The starting design is a nanobody set against an Impact N-terminal domain-containing protein from Rhodobacterales.

Target sequence: MRQLTGIVSDRGSKYAVSGGPAASREEVDAFLKDLKRDKKFAKATHNTWAVLLPDGTPLKGDDGEAGAGMVIVRMLERAELTGQLIVVTRWYGGKHLGGDRFRHVQTCVSEWLDSFAD

Starting nanobody: QVQLQESGGGLVQAGGSLKLSCTASGLTSGIIVMGWFRQIARKKREFVASIKKFTGRTNYLDSVKGRFIISRDDAKNTLYLQMNSLKPEDTAVYYCAAKGFGEERTSFSTPDYWGQGTQVTVSS

The two are predicted to dock like this:
């Protein structure tokens, strides 16, 4: 599991991004369970996730951030990246972000993808 | 695999400009960073500039900052290096390089793919 914290802080909301190998729904569920062993992540407002399975089939979960899972799917499709689960975690800061919530998801995914070539 | 082909090298007087191109072909979707290295005669190959695929973030060797501009055209799978205010010490073989996606963090100091190189000669 590769994890970046402190990616975005906006109007009290904070973001982290986590990712790693997952090639089946069972492996997705195991990854999310492992992530949530850390109570900070278990208590997060949203753990939005997506993966393209090795055959290209998308799996996603918004976890209460409606539409955010599809944002991750679209970025993975554009990258032609399969077998990597990405989880964008948000801790709500008390103020609504409107359309910026999707921009921050995009930022988290972009930073995670580029982080393999420091 | 990925093939990289440089072009645009040549002879130029000090103070002049050159623009290098690097066309990527093959399985290019997995590339996450591209950049330029150079090898000055009798020295180790050194990093010059890089650009990350997803953020577009650039990085430059200190001695070329403000003079060199790296850019990409994703539609053409082409990387550019605009070299301005060239100095004799910029004389080198310039190499295009790329790094692919992996499961673990890696450094662009060890790229996965290299071009053949193009000679840039800056006369005084």
């Amino acid at each position: 599991m590769r994890q970046l914290t402190g990616i975005v802080s906006d109007r009290g909301s904070k973001y982290a991004v986590s990712g790693g190998p997952a090639a089946s729904r069972e492996e997705v569920d195991a990854f999310l369970k492992d992530l949530k062993r850390d109570k900070k992540f278990a208590k997060a407002t949203h753990n939005t996730w997506a993966v393209l399975l090795p055959d290209g089939t998308p799996l996603k979960g918004d976890d209460g951030e409606a539409g955010a899972g599809m944002v991750i799917v679209r970025m993975l499709e554009r990258a032609e990246l399969t077998g990597q689960l990405i989880v964008v975690t948000r801790w709500y800061g008390g103020k609504h972000l409107g359309g910026d919530r999707f921009r921050h998801v995009q930022t988290c995914v972009s930073e995670w993808l580029d982080s393999f070539a420091d | 695999q990925v093939q990289l082909q440089e072009s645009g090298g040549g002879l130029v007087q000090a103070g002049g400009s050159l623009k290098l191109s690097c066309t990527a072909s093959g399985l290019t979707s997995g590339i996450i960073v591209m950049g330029w290295f150079r090898q000055i005669a009798r020295k180790k190959r050194e990093f010059v500039a890089s650009i990350k695929k997803f953020t577009g973030r650039t990085n430059y060797l200190d001695s070329v900052k403000g003079r060199f501009i790296i850019s990409r055209d994703d539609a053409k799978n082409t990387l550019y290096l605009q070299m301005n205010s060239l100095k004799p010490e910029d004389t080198a073989v310039y190499y295009c390089a790329a790094k692919g996606f992996g499961e673990e963090r890696t450094s662009f100091s060890t790229p996965d793919y290299w071009g053949q190189g193009t000679q840039v000669t800056v006369s005084s």

Residues are numbered sequentially along each chain, without an antibody numbering scheme. All structures and binding effects here are computed, not measured, and may be mistaken.

The nanobody sits against two helical stretches and the target's C-terminal tail. In CDR1, Ser29 meets target Glu80, while Ile32 and Val33 lie against the tail. CDR2 gathers around target Asp114, with Arg57 forming a salt bridge to target Glu111. In CDR3, Phe101 rests on target Leu81, Gln84, Trp112 and Phe116, and Arg105 and Thr106 engage the tail. Each variant is built on, and compared with, the best design so far, called the working design.

## Positions 55 and 108

Binder Thr55 lies against target Ser110, Glu111 and Asp114 and hydrogen-bonds to Asp114, while binder Phe108 grazes target Asp118. What does p.Thr55Asn + p.Phe108Leu do?

Result: A large predicted loss, with no reliable pose. Disturbing the bonds to Asp114 is a plausible cause, but the two replacements cannot be separated.

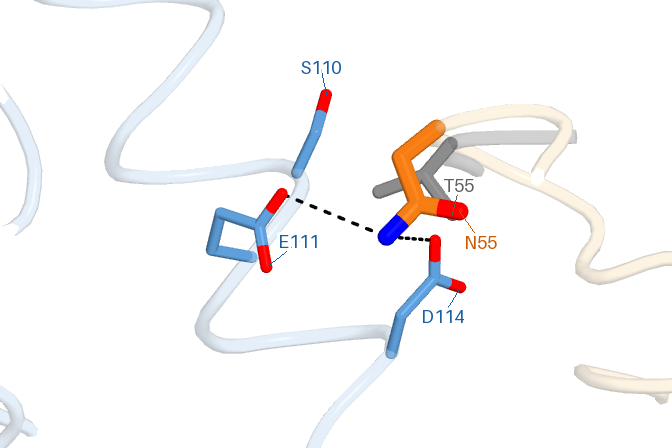
p.Thr55Asn near target Ser110, Glu111 and Asp114, with the old side chain gray, the new one orange and target residues blue. In every panel, a dashed line is a polar contact in that particular model; the description keeps to bonds found in a majority of the models.

## Methionine at 54

Binder Phe54 nestles against target Ala79, Ser110, Leu113 and Asp114, with a backbone hydrogen bond to Asp114. How does p.Phe54Met fare?

Result: It is predicted to be harmful, and the binder cannot be placed with confidence. Methionine is hydrophobic too, but its flexible chain may be a poor substitute for a broad, rigid ring.

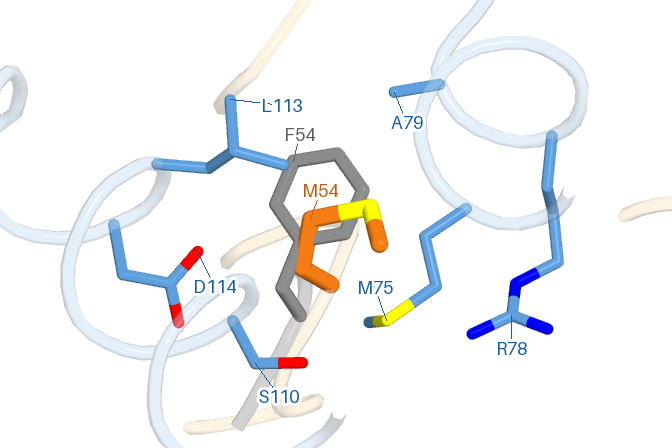
p.Phe54Met with target Met75, Arg78, Ala79, Ser110, Leu113 and Asp114.

## Positions 54 and 106

Binder Thr106 hydrogen-bonds to the backbone of target Phe116 and Asp118. What happens when it shrinks together with the Phe54 ring, in p.Phe54Ala + p.Thr106Ser?

Result: The variant comes out behind in the prediction, and its pose is uncertain. Alanine would give up most of the ring's packing, though serine may share the blame.

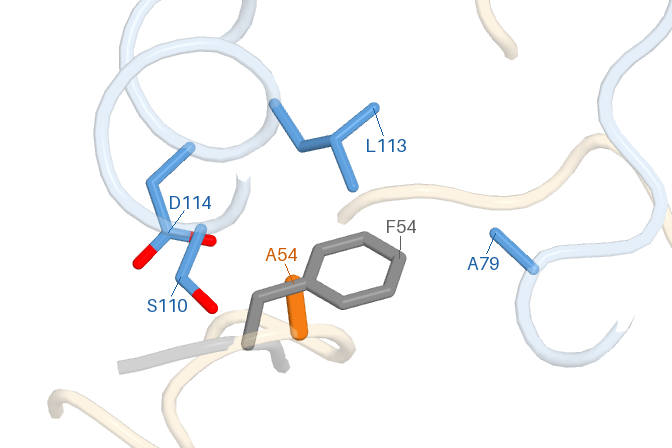
p.Phe54Ala with target Ala79, Ser110, Leu113 and Asp114.

## Positions 57 and 105

Binder Arg57 pairs with target Glu111. Binder Arg105 pairs with target Asp118 but also lies against the like-charged target Arg2. What follows from p.Arg57Asp + p.Arg105Tyr?

Result: Binding is predicted to diminish sharply, and no dependable pose emerges. Neither salt bridge can survive, and aspartate could repel Glu111. Each replacement's share is unknown.

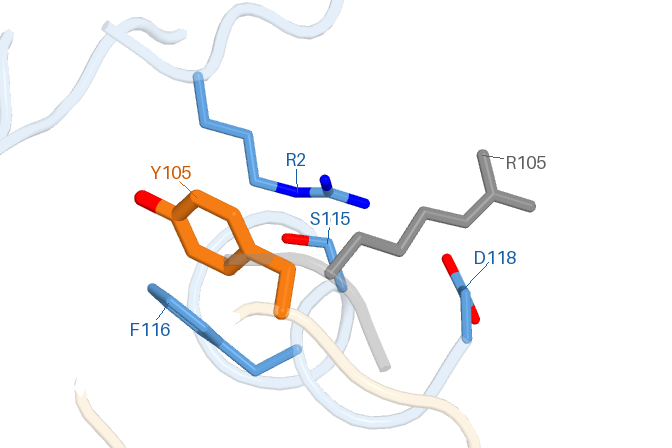
p.Arg105Tyr with target Arg2, Ser115, Phe116 and Asp118.

## Asparagine at 106

What if binder Thr106, bonded to the backbone of the target's tail, changes alone through p.Thr106Asn?

Result: The replacement is predicted to be harmless, with no clear gain either. Asn106 only brushes target Asp118, and binder Arg105 stops packing against target Arg2 and Asp118. These lost contacts do not explain the level outcome, and the starting design stays in place.

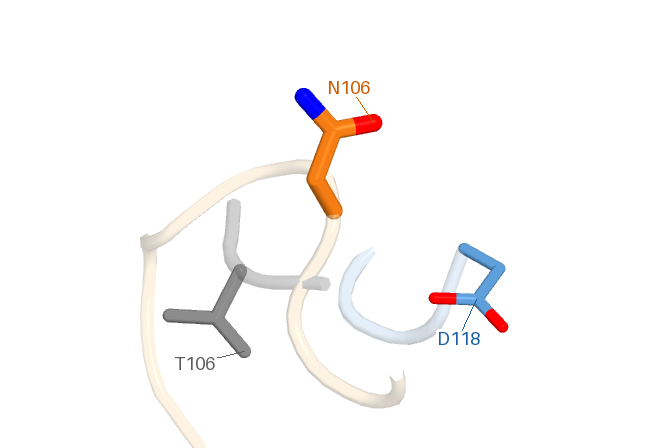
p.Thr106Asn near target Asp118, with the old binder laid onto the new pose.

## Tryptophan at 54

Binder Phe54 touches target Ala79 on one helical stretch and Ser110, Leu113 and Asp114 on the other. What is the effect of p.Phe54Trp?

Result: A large predicted gain. Trp54 keeps those contacts and the backbone bond to Asp114, and also reaches target Met75 and Arg78. Its double ring probably covers more of the surface between the helices. This variant becomes the working design.

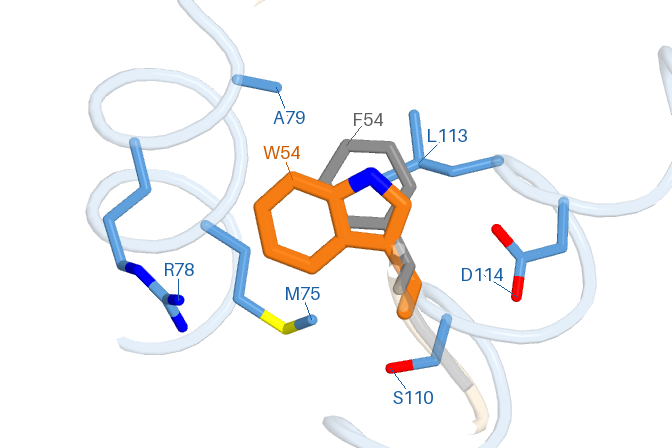
p.Phe54Trp with target Met75, Arg78, Ala79, Ser110, Leu113 and Asp114.

## Tyrosine at 55

Next door, binder Thr55 touches target Ser110 and Glu111 and bonds to Asp114 through both side chain and backbone. How does p.Thr55Tyr compare?

Result: The variant is less likely to bind, by the model. The pose shifts as Tyr55 meets target Met75, Ser110 and Leu113 and bonds to the Met75 backbone. Binder Lys52 and Trp54 find new hydrogen bonds, but position 55 keeps only its backbone bond to Asp114, and binder Ser29 loses target Glu80. The ring seems too bulky for the original fit.

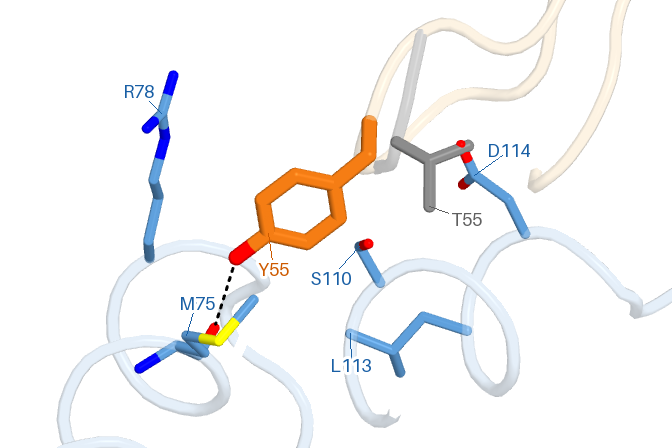
p.Thr55Tyr with target Met75, Arg78, Ser110, Leu113 and Asp114, the old binder laid onto the new pose.

## Leucine at 106

In the working design, binder Thr106 bonds backbone to backbone with target Phe116 and Asp118. What does p.Thr106Leu bring?

Result: A predicted loss. Both bonds persist, so the contacts do not account for it. Leucine adds hydrophobic bulk without gaining any packing against the target.

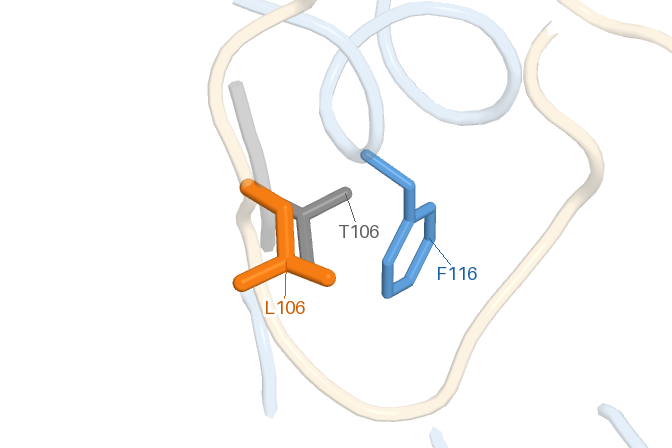
p.Thr106Leu beside target Phe116.

## Aspartate at 104

Binder Glu104 makes only glancing contact with target Phe116. Does shortening it with p.Glu104Asp matter?

Result: The prediction is essentially unchanged, and the replacement is not kept. Asp104 has no lasting target contact, and binder Lys52 and Thr106 lose bonds to the backbone of target Ala117 and Phe116, respectively. This edge of the interface appears tolerant.

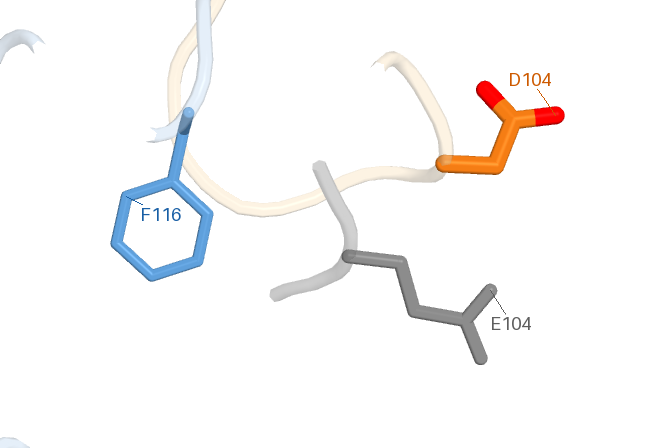
p.Glu104Asp beside target Phe116.

## Glycine at 106

Binder Thr106 still holds target Phe116 and Asp118 through its backbone. What happens when p.Thr106Gly removes its side chain?

Result: This is predicted to boost binding, and Gly106 joins the working design. The same two backbone bonds remain, so the contacts offer no direct explanation. Glycine may let the loop settle against the tail with less strain.

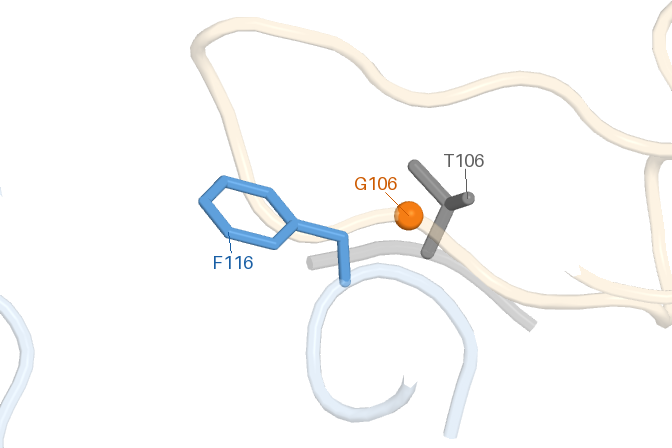
p.Thr106Gly beside target Phe116.

## Positions 29 and 30

Binder Ser29 touches and hydrogen-bonds to target Glu80, and binder Gly30 skims target Ala79. What comes of p.Ser29Gly + p.Gly30Asn?

Result: The pair comes out ahead in the prediction, and both are carried forward. Gly29 only grazes target Arg78, Ala79 and Glu80, but Asn30 makes a backbone-to-backbone bond with Ala79, and binder Arg105 now packs against target Asp118. Moving the glycine may help CDR1 fit the helix end, though neither replacement can be credited alone.

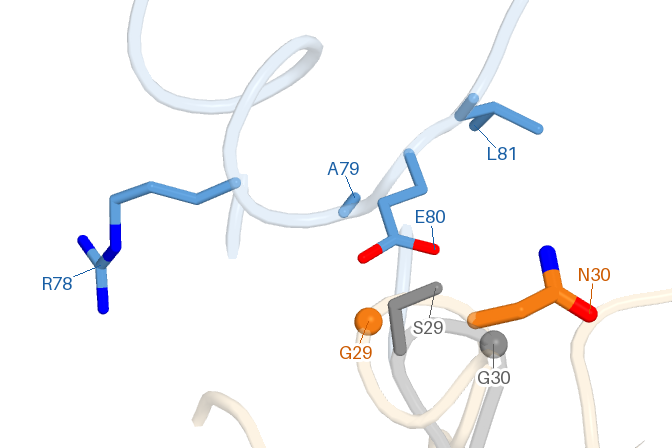
p.Ser29Gly + p.Gly30Asn with target Arg78, Ala79, Glu80 and Leu81.

## Glycine at 103

Binder Glu103 lightly touches target Gln84 and Phe116. How does p.Glu103Gly turn out?

Result: It is predicted to be neutral and is set aside. Gly103 still brushes Phe116. Binder Val33 gains contact with target Ala117. Binder Arg105 trades packing on target Asp118 and a bond to target Ser115 for a salt bridge to Asp118, while binder Ser107 loses its bond to Asp118. These changes may roughly cancel.

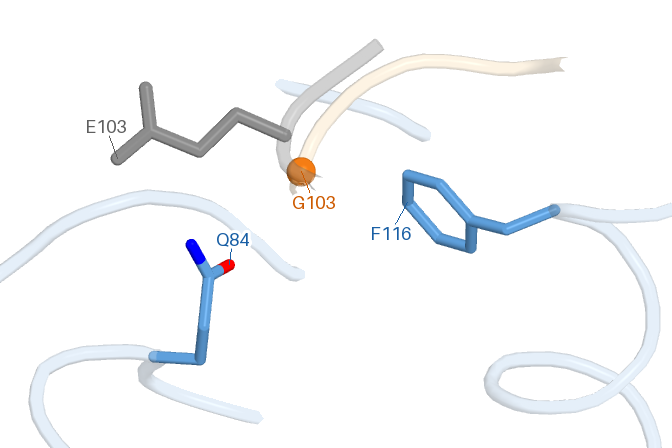
p.Glu103Gly with target Gln84 and Phe116.

## Glutamine at 53

Binder Lys53 sits at the fringe of target Arg78 and Asp114. What does removing its charge with p.Lys53Gln do?

Result: Predicted binding hardly moves, so lysine stays. Gln53 just reaches Asp114. With one positive and one negative neighbor, both barely contacted, the charge probably contributes little.

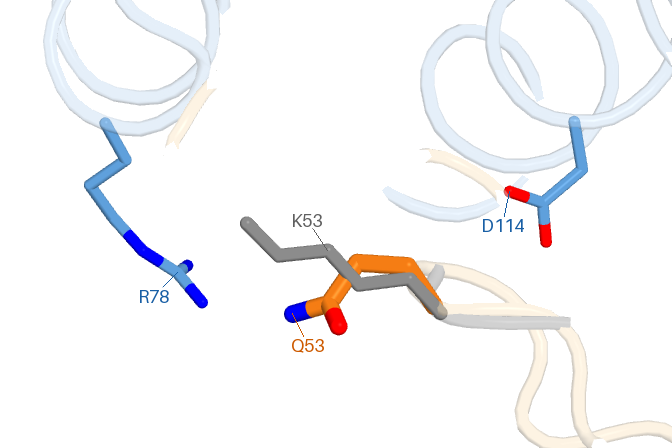
p.Lys53Gln with target Arg78 and Asp114.

## Tyrosine at 54

Binder Trp54 spans target Met75, Arg78, Ala79, Ser110, Leu113 and Asp114. What is the outcome of p.Trp54Tyr?

Result: The variant falls far behind in the prediction. Tyr54 holds on to Ser110, Leu113 and Asp114 but loses the other helix. Binder Asn30 loses its bond to target Ala79, and binder Arg105 loses contacts with target Ser115 and Asp118. A single ring with a polar tip apparently cannot bridge the helices as tryptophan does.

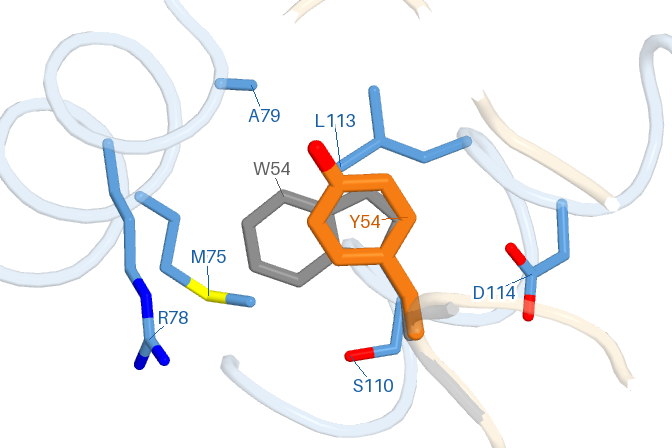
p.Trp54Tyr with target Met75, Arg78, Ala79, Ser110, Leu113 and Asp114.

## Positions 27 and 29

Binder Leu27 and Gly29 both brush target Glu80, and Gly29 also skims Arg78 and Ala79. How does p.Leu27Lys + p.Gly29Phe perform?

Result: Together they are predicted to be harmful. Lys27 finds no steady partner, while Phe29 lies against Glu80, and binder Val33 and Lys99 gain contact with target Ala117. However, the bond from binder Asn30 to target Ala79 disappears, as do binder Arg105's contacts with target Ser115 and Asp118. The ring may displace CDR1, but its effect is not isolated.

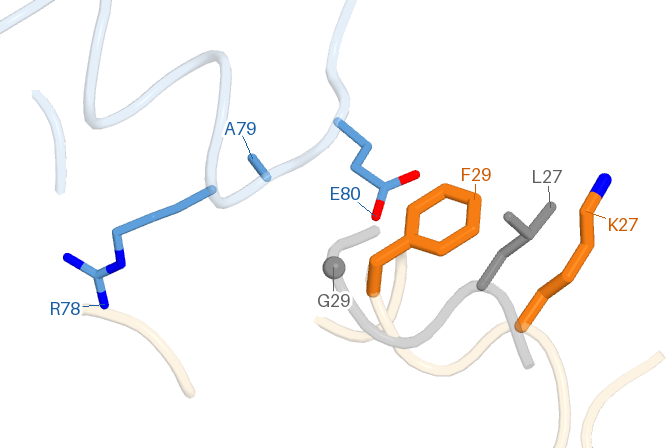
p.Leu27Lys + p.Gly29Phe with target Arg78, Ala79 and Glu80.

## Lysine at 54

Binder Trp54 packs against both helices, with acidic target Asp114 among its neighbors. What does a positive charge do here, in p.Trp54Lys?

Result: The variant is much less likely to bind, by the model, and has no trustworthy pose. Any attraction to Asp114 probably cannot repay the loss of broad hydrophobic packing.

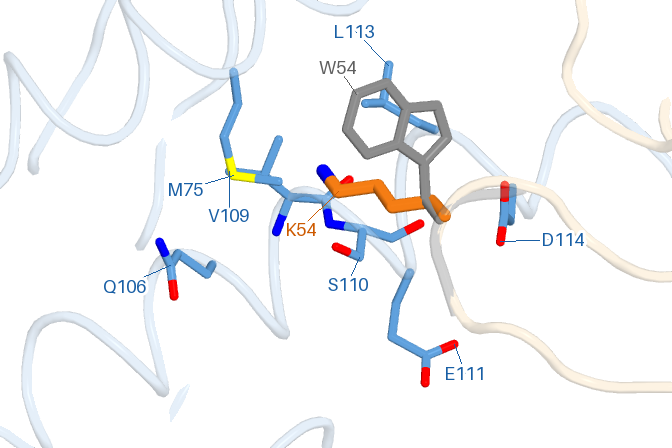
p.Trp54Lys laid onto the earlier design's pose, with target Met75, Gln106, Val109, Ser110, Glu111, Leu113 and Asp114.

## What this target wants

The best design overall carries p.Ser29Gly + p.Gly30Asn + p.Phe54Trp + p.Thr106Gly. It comes out far ahead of the start in the prediction, with a confidently modelled interface.

Final nanobody: QVQLQESGGGLVQAGGSLKLSCTASGLTGNIIVMGWFRQIARKKREFVASIKKWTGRTNYLDSVKGRFIISRDDAKNTLYLQMNSLKPEDTAVYYCAAKGFGEERGSFSTPDYWGQGTQVTVSS

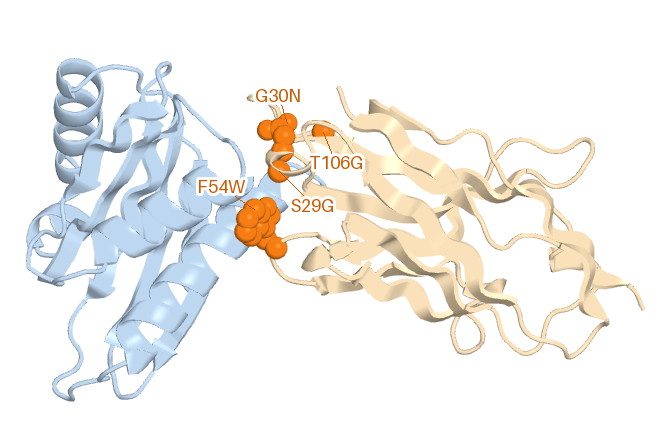
The final complex, with the target pale blue, the binder pale orange and side chains that differ from the start as orange spheres.

Above all, the predictions favor tryptophan at binder position 54, bridging target Met75, Arg78 and Ala79 to Ser110, Leu113 and Asp114. Beside it they favor a small threonine at 55, bonded to target Asp114. They prefer glycine at 106, where the backbone holds the target's tail, and the Gly29 and Asn30 pair, which brings a backbone bond to target Ala79.

Binder Arg57 keeps its salt bridge to target Glu111, and Arg105 and Ser107 engage the tail, although none was varied alone. Binder Ile32 and Phe101 supply hydrophobic packing around target Phe116, and Lys52 lies against target Asp114, but these were never varied. Binder positions 53, 103 and 104 tolerate the replacements tried.

The predictions argue against smaller, flexible or charged side chains at 54, tyrosine at 55, leucine at 106, lysine at 27 combined with phenylalanine at 29, and replacing both interface arginines at once.